Student: How does a binder grip a site where hydrophobic side chains and an exposed strand edge lie among charged residues? The target is a GAF domain-containing protein from Betaproteobacteria.

Target sequence: MKKFGRSKAGAVDCNEDEADETGETDERAGTGTPNPGAVVDADGLRVDTETVLSAGIQDISNTLVEDFKLNDVLRIILETMYRAIGFRPVLLCIRDARSNTMQGRFGLGPDVPELARKFHFPLSFTPDIFHAAISKGADILISDVNDPKIADRIPGWFRDSVQTSTFVLLPLTIKQKPVALIYADKDHADEIVISERELSLLKTLRNQAVLAIKQAS

Starting nanobody: QVQLQESGGGLVQAGDSLRLSCAASGRTSSINTMGWFRQAPGKEREFVAASGGRTSYADSVKGRFTISRNNAKNTVYLQMNSLKPEDTAVYYCVAMKFYIDADVYRESEFDYWGQGTQVTVSS

Predicted complex (target, then binder):
């Protein structure tokens, strides 16, 4: 199961370097992956993914040492992930203690209200990838939901309603208890390509979200 | 860029109904939350209603106002029933890129604001 959490697919080619896909901010363009907006420097040159992630981490670190509103910090964290990786959506699911379920509560990207309504699942044991992520605190990358090695671990509610081929799960835990889950996807199988360095920075952003939740509670 | 255009304001009597509309144009595919704020003369802007995951309402309008949304037309509506003189205000359509399922929204969370439409409720 954990071998599906590897972020490196063989697709480390530089399709994201093609300038034609970054011509307009927040417009979708190119090879079926929306780019929510090119991040450019003062000279108009595209800023790489690591630089966007690192800048976001620094901004959030500075915010966390002051008085902050939780939603403002969470917005910056999710927007940084969204812009840097070019995810189609980024959704934060929050544990509802009364029902003991994860529920989609915050997000960015197209059609997120519809997506968020689909994210309502129990924390009690189910033999699927979502339970594995939240119970073990495991970061998961599913490159293709139809890969025979993992296909039986994709739950029916996901296949029937969410219907995406590739996604990432980043659980948020406090004292080994799940409090939230970040979900993000792209349109096509194998489209999520994340280097080891980029993954480390995503984990840092996720951990900043944990800190913000802990400090606000 | 997103532009918001309100319509449907006017002068009505207490107890009447009025329906506000707000059409979004521009890069509307990035809009995940729409809603309404209002500002009465001499008062601060206050939250009225939002459609963010579930619908949310200020306590002062619960049971009287209903927010709804037509995604195909990129339009949000505010059905205002049993209007009171206290509902007299400029009503602003608001939108943001972010989806938030919350009971209360802050003014600063909204990226886009319309010019406002006047609603006057005479006694």
């Amino acid at each position: 199961m954990k071998k599906f959490g590897r972020s490196k697919a063989g697709a480390v080619d530089c399709n994201e370097d093609e300038a034609d896909e970054t011509g307009e901010t927040d417009e979708r363009a190119g090879t079926g992956t929306p780019n929510p907006g090119a991040v450019v420097d003062a000279d108009g040159l595209r800023v790489d993914t690591e630089t966007v992630l690192s800048a976001g981490i620094q901004d959030i670190s500075n915010t966390l040492v002051e008085d902050f509103k939780l939603n403002d910090v969470l917005r910056i964290i999710l927007e940084t992930m969204y812009r840097a990786i070019g995810f189609r959506p980024v959704l934060l699911c929050i544990r509802d203690a009364r029902s003991n379920t994860m529920q989609g509560r915050f997000g960015l990207g197209p059609d997120v209200p519809e997506l968020a309504r689909k994210f309502h699942f129990p924390l009690s044991f189910t033999p699927d990838i979502f339970h594995a992520a939240i119970s073990k605190g495991a970061d998961i990358l599913i490159s293709d939901v139809n890969d025979p090695k993992i296909a039986d671990r994709i739950p029916g509610w996901f296949r029937d309603s969410v219907q995406t081929s590739t996604f990432v799960l980043l659980p948020l835990t406090i004292k080994q208890k799940p409090v939230a889950l970040i979900y993000a996807d792209k349109d096509h199988a194998d489209e999520i390509v994340i280097s080891e360095r980029e993954l480390s920075l995503l984990k840092t952003l996720r951990n900043q979200a944990v800190l913000a939740i802990k400090q606000a509670s | 860029q997103v532009q918001l255009q309100e319509s449907g304001g006017g002068l009505v009597q207490a107890g009447d109904s009025l329906r506000l509309s707000c059409a979004a144009s521009g890069r509307t595919s990035s809009i995940n939350t729409m809603g309404w704020f209002r500002q009465a003369p001499g008062k601060e802007r206050e939250f009225v209603a939002a459609s963010g995951g579930r619908t949310s309402y200020a306590d002062s309008v619960k049971g009287r106002f209903t927010i709804s949304r037509n995604n195909a037309k990129n339009t949000v509506y505010l059905q205002m029933n049993s209007l009171k003189p206290e509902d007299t205000a400029v009503y602003y359509c608001v939108a943001m890129k972010f989806y938030i399922d919350a009971d209360v929204y802050r003014e600063s969370e909204f990226d886009y604001w319309g010019q406002g439409t006047q609603v006057t409720v005479s006694s």

Tutor: It has to cover the greasy surface while giving polar groups partners. Here the binder's CDR3 loop pairs with the target strand from Arg105 to Gly107 and forms salt bridges with Asp72 and Arg75 on a neighbouring helix. Numbering is sequential along each chain, not by antibody convention. All structures and shifts in binding are computed rather than measured.

Student: What is the verdict on glutamate in place of the binder's Ala102?

Tutor: Neutral, by prediction. This CDR3 alanine has no lasting contact, whereas glutamate hydrogen-bonds to target Asn71, and binder Lys97 gains a salt bridge with target Glu79. These may only repay the cost of shedding water. The start remains the running best.

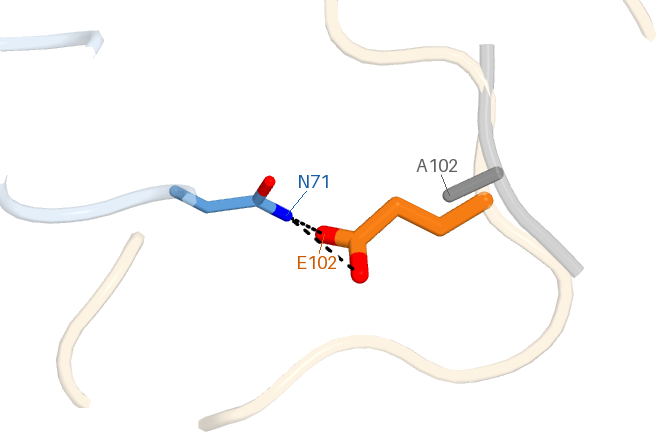
Glutamate in place of Ala102 near target Asn71, with the old side chain gray, the new one orange and target residues blue. Only one of the repeated predictions is pictured each time, with dashes for its possible hydrogen bonds; the text follows the consensus of the predictions, so the two can differ.

Student: With isoleucine in place of Tyr99, would you expect a stronger or weaker binder?

Tutor: Far weaker, as modelled. This CDR3 tyrosine lies against the target strand and the helical Val112, Pro113 and Ala116, while its backbone bonds to Gly107. The variant has no reliable placement, so I can only infer that a branched side chain cannot replace the broad ring.

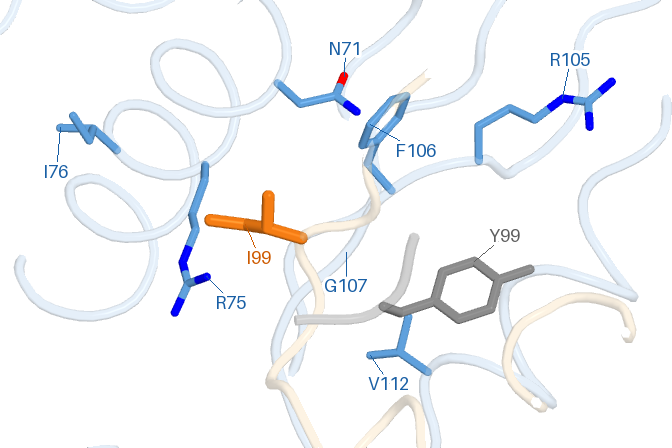
Isoleucine in place of Tyr99, laid onto the earlier pose near target Arg105, Phe106, Gly107 and Val112.

Student: Is tyrosine in place of Phe98 an improvement or a regression over the running best?

Tutor: A large predicted regression. Phe98, in CDR3, nestles among target Arg75, Leu78, Phe106, Gly107 and Leu108. Tyrosine keeps Arg75 and Leu108 and hydrogen-bonds to Glu79, which also pairs with binder Lys97. Accommodating the hydroxyl seems to cost valuable nonpolar contact.

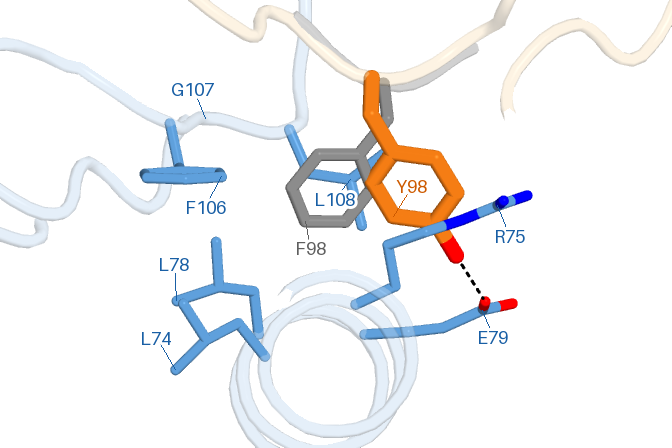
Tyrosine in place of Phe98, with target Arg75, Leu78, Glu79 and Leu108.

Student: Is binding gained or reduced with serine in place of Arg27 and valine in place of Tyr99?

Tutor: Greatly reduced, the prediction says. Serine cannot keep the salt bridge from CDR1 to target Asp26, and valine lacks tyrosine's reach. No trustworthy pose emerges, and the two effects cannot be separated.

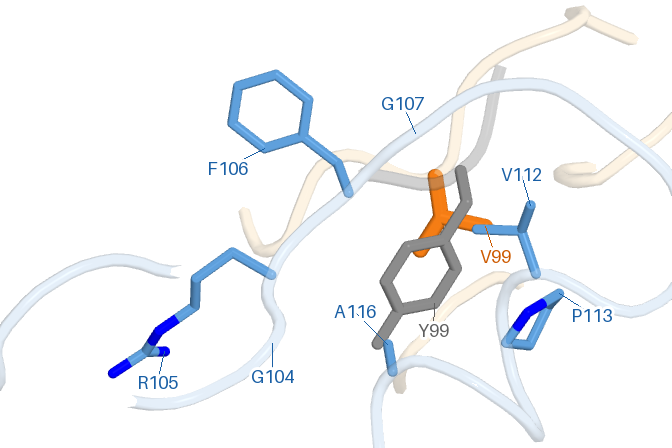
Valine in place of Tyr99, with target Arg105, Gly107, Val112 and Ala116.

Student: Your verdict on valine in place of Phe98, with glutamate in place of the binder's Arg106?

Tutor: Predicted to be highly detrimental. Arg106, in CDR3, rests on target Lys69 and pairs with Asp72. Glutamate might repel that aspartate, and valine might underfill the space around target Leu78, but the variant's placement is too uncertain to tell.

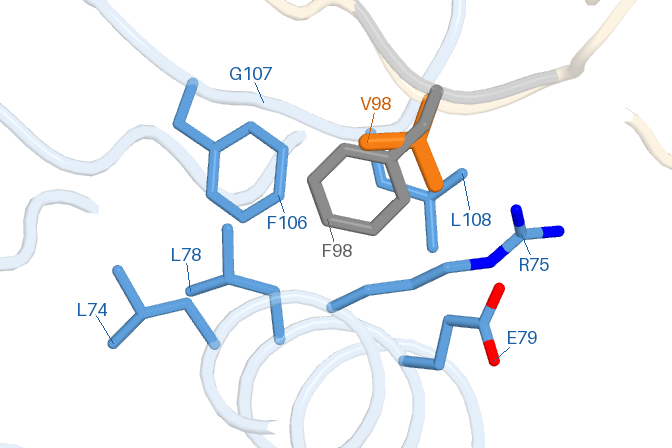
Valine in place of Phe98, with target Arg75, Leu78, Phe106 and Leu108.

Student: Would glutamine in place of Phe98 and tyrosine in place of the binder's Asp111 make it stronger or weaker?

Tutor: Weaker, as computed. The phenylalanine's packing disappears, as does the salt bridge from CDR3's Asp111 to target Arg75. The nanobody sits elsewhere, its glutamine bonding to target Asp147 and the Ser143 backbone, its tyrosine against Lys149. Those contacts apparently fail to compensate.

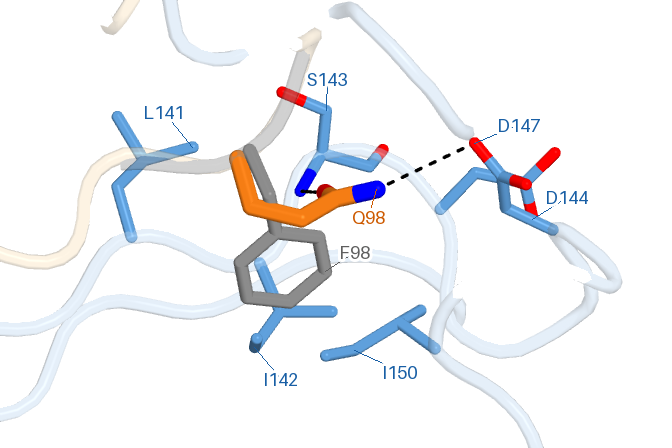
Glutamine in place of Phe98 near target Ser143, Asp147 and Ile150, with the old binder laid onto the new pose.

Student: Is methionine in place of Phe98, plus glutamate in place of Ala102, an improvement or a regression?

Tutor: A predicted improvement, and both changes enter the running best. Methionine keeps the ring's contacts with target Arg75, Leu78, Gly107 and Leu108, though not Phe106, and glutamate again bonds to Asn71. Since glutamate alone is neutral, the flexible, nonpolar methionine probably matters, by itself or in combination.

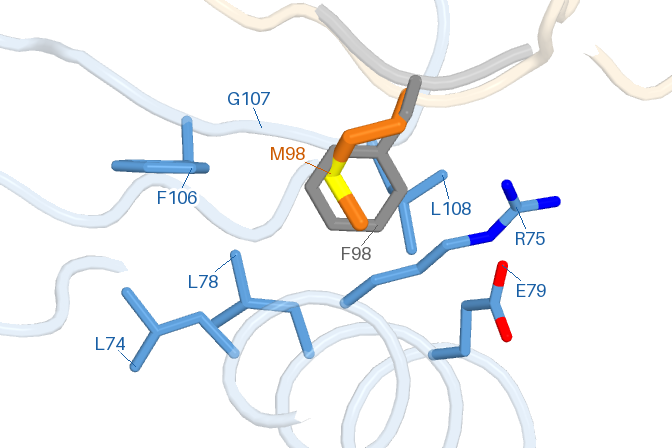
Methionine in place of Phe98, with target Arg75, Leu78, Gly107 and Leu108.

Student: Is binding gained or reduced with glutamine in place of Arg27 and glutamate in place of Tyr99?

Tutor: Predicted binding falls sharply, and no dependable pose remains. Arg27 only grazes target Ala42 in the running best, so I suspect the charge replacing a ring beside target Val112 and Pro113, although neither change is isolated.

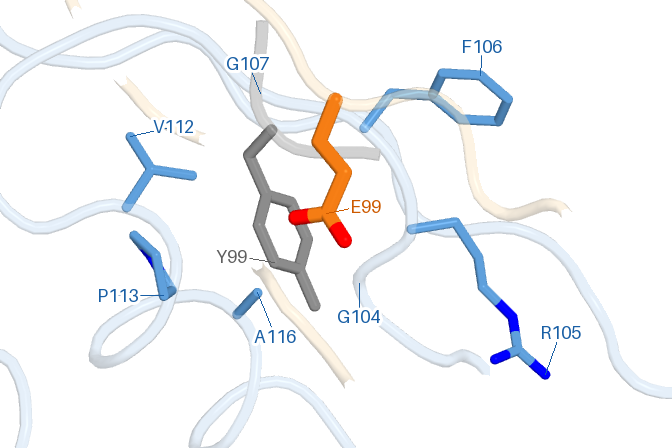
Glutamate in place of Tyr99, laid onto the earlier pose near target Gly107, Val112 and Pro113.

Student: And the verdict on tryptophan in place of Tyr99?

Tutor: Detrimental, as modelled. Tryptophan preserves the backbone bond and most of tyrosine's packing, and reaches target Gly104. But the binder shifts, and its Asn32 no longer rests on target Val112 and Pro113. The larger ring may fit at a neighbour's expense.

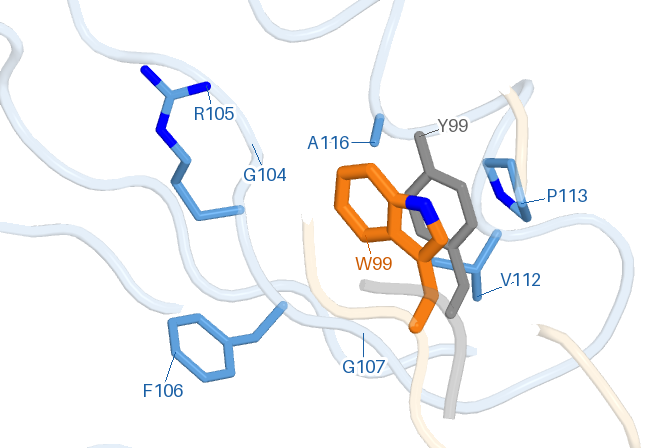
Tryptophan in place of Tyr99 near target Gly104, Val112 and Pro113, with the old binder laid onto the new pose.

Student: Would tyrosine in place of Asn32 give a stronger or weaker binder?

Tutor: Much weaker, by prediction. This CDR1 asparagine hydrogen-bonds to the target backbone at Gly109 and Val112. Tyrosine keeps the Gly109 bond and contact with Pro113 but loses Val112. The pose moves, and binder Met98 leaves target Gly107, suggesting too little room for a ring.

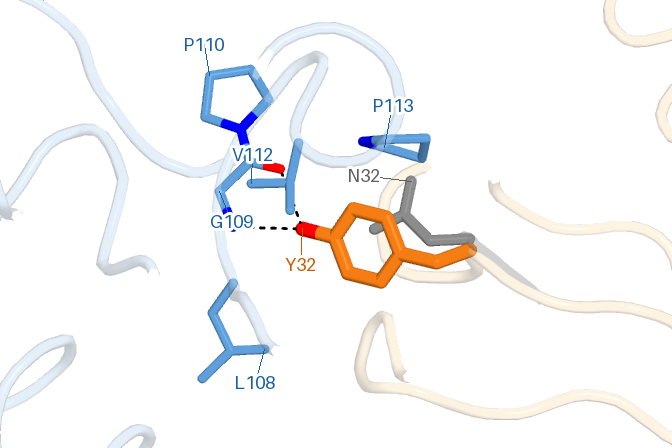
Tyrosine in place of Asn32 near target Gly109, Val112 and Pro113, with the old binder laid onto the new pose.

Student: Is tryptophan in place of Gly53, with aspartate in place of Tyr99, an improvement or a regression?

Tutor: A computed regression. Gly53, in CDR2, only brushes target Arg117. The variant binds in a different pose, with tryptophan against a patch including target Ile140, Leu141 and Ile194, and aspartate pairing backbones with Leu141. That evidently does not make up for leaving the tyrosine's site.

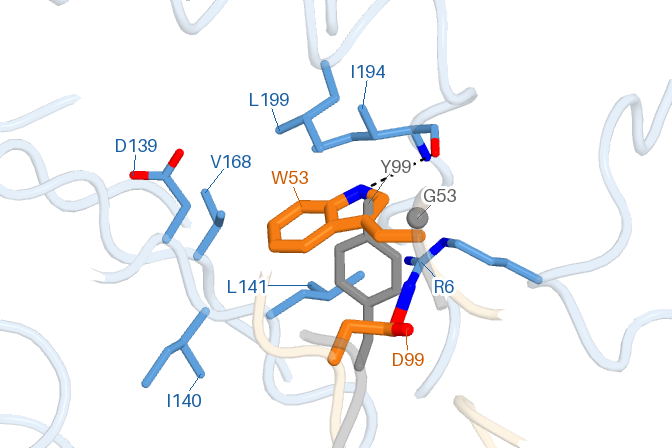
Aspartate in place of Tyr99 and tryptophan in place of Gly53 near target Ile140, Leu141 and Ile194, with the old binder laid onto the new pose.

Student: Is binding gained or reduced with tyrosine in place of Met98?

Tutor: Greatly reduced, as predicted. Contact with target Leu78 and Gly107 gives way to a hydrogen bond with Glu79, while binder Lys97 gains contacts with Glu79 and Leu108. Again, polar bonds look like a poor trade for packing here.

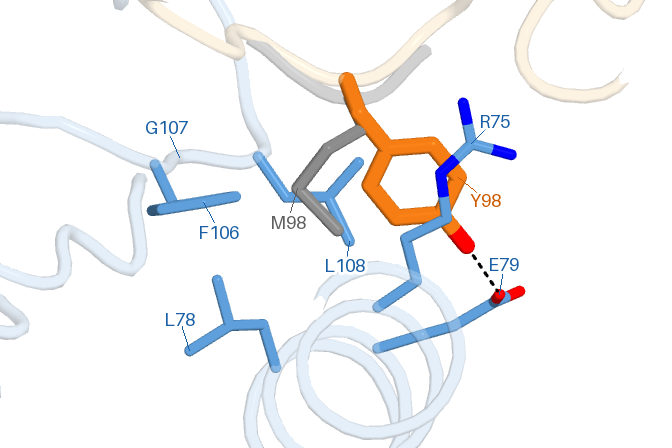
Tyrosine in place of Met98, with target Arg75, Leu78, Glu79 and Leu108.

Student: What is the verdict on histidine in place of Tyr99 and tyrosine in place of Arg106?

Tutor: Strongly detrimental in the prediction. Histidine offers a smaller, more polar ring, and tyrosine cannot keep arginine's salt bridge with target Asp72. Either could matter, and there is no credible pose to consult.

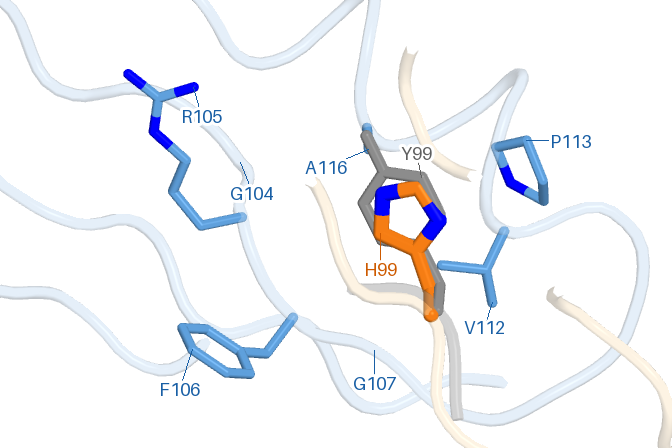
Histidine in place of Tyr99, laid onto the earlier pose near target Arg105, Gly107 and Val112.

Student: With methionine in place of Ile100, is the binder stronger or weaker?

Tutor: Stronger, as modelled, and this becomes the running best. Both side chains lean from CDR3 onto target Phe106, so the contacts do not explain the gain. Perhaps an unbranched chain settles better against the ring.

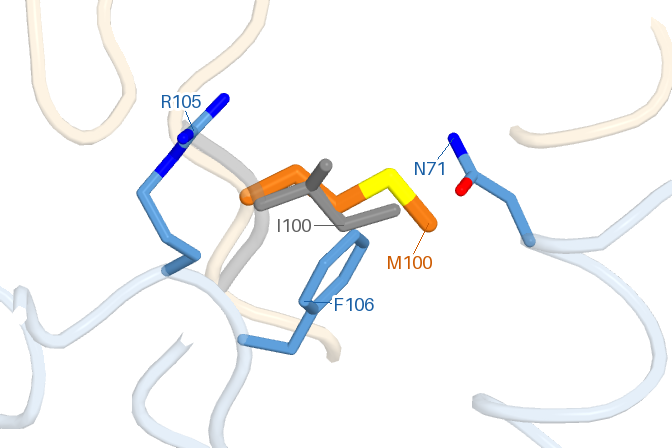
Methionine in place of Ile100, with target Asn71, Arg105 and Phe106.

Student: Is aspartate in place of the binder's Glu109 an improvement or a regression?

Tutor: A predicted regression. Either acid at this CDR3 position sits near the like charge of target Asp72 and bonds through its backbone to Arg75. These unchanged contacts leave the loss unexplained.

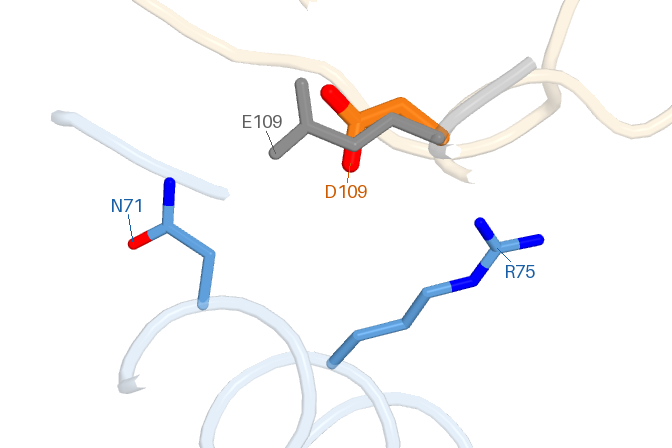
Aspartate in place of Glu109, with target Asn71 and Arg75.

Student: Which design is best overall?

Tutor: The one carrying Met98, Met100 and Glu102. It is predicted to bind far better than the start, with a confidently modelled interface.

Its sequence: QVQLQESGGGLVQAGDSLRLSCAASGRTSSINTMGWFRQAPGKEREFVAASGGRTSYADSVKGRFTISRNNAKNTVYLQMNSLKPEDTAVYYCVAMKMYMDEDVYRESEFDYWGQGTQVTVSS

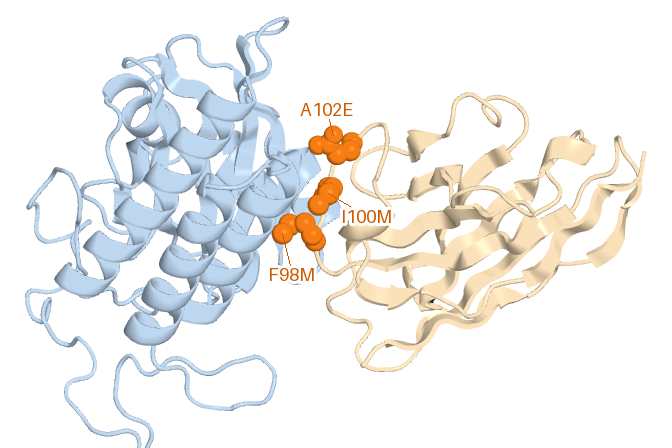
The final complex, with the target pale blue, the binder pale orange and side chains that differ from the start as orange spheres.

Student: So what does this target want from a binder?

Tutor: The predictions favor a CDR3 whose Tyr99 and Asp101 pair backbones with target Gly107 and Arg105. Tyrosine does better at 99 than isoleucine or tryptophan. Flexible, nonpolar side chains suit its flanks, with Met98 against target Leu78 and Leu108, and both methionines touching Phe106 in the final model. Binder position 32 suits a small amide that bonds to target backbone.

Around this core, binder Asp101, Arg106 and Asp111 complement target Arg105, Asp72 and Arg75 respectively, though no variant isolates those salt bridges. Glu102 seems merely tolerated. The predictions argue against tyrosine at 98 or 32, shortening Glu109, and adding polar bonds at the price of the central packing.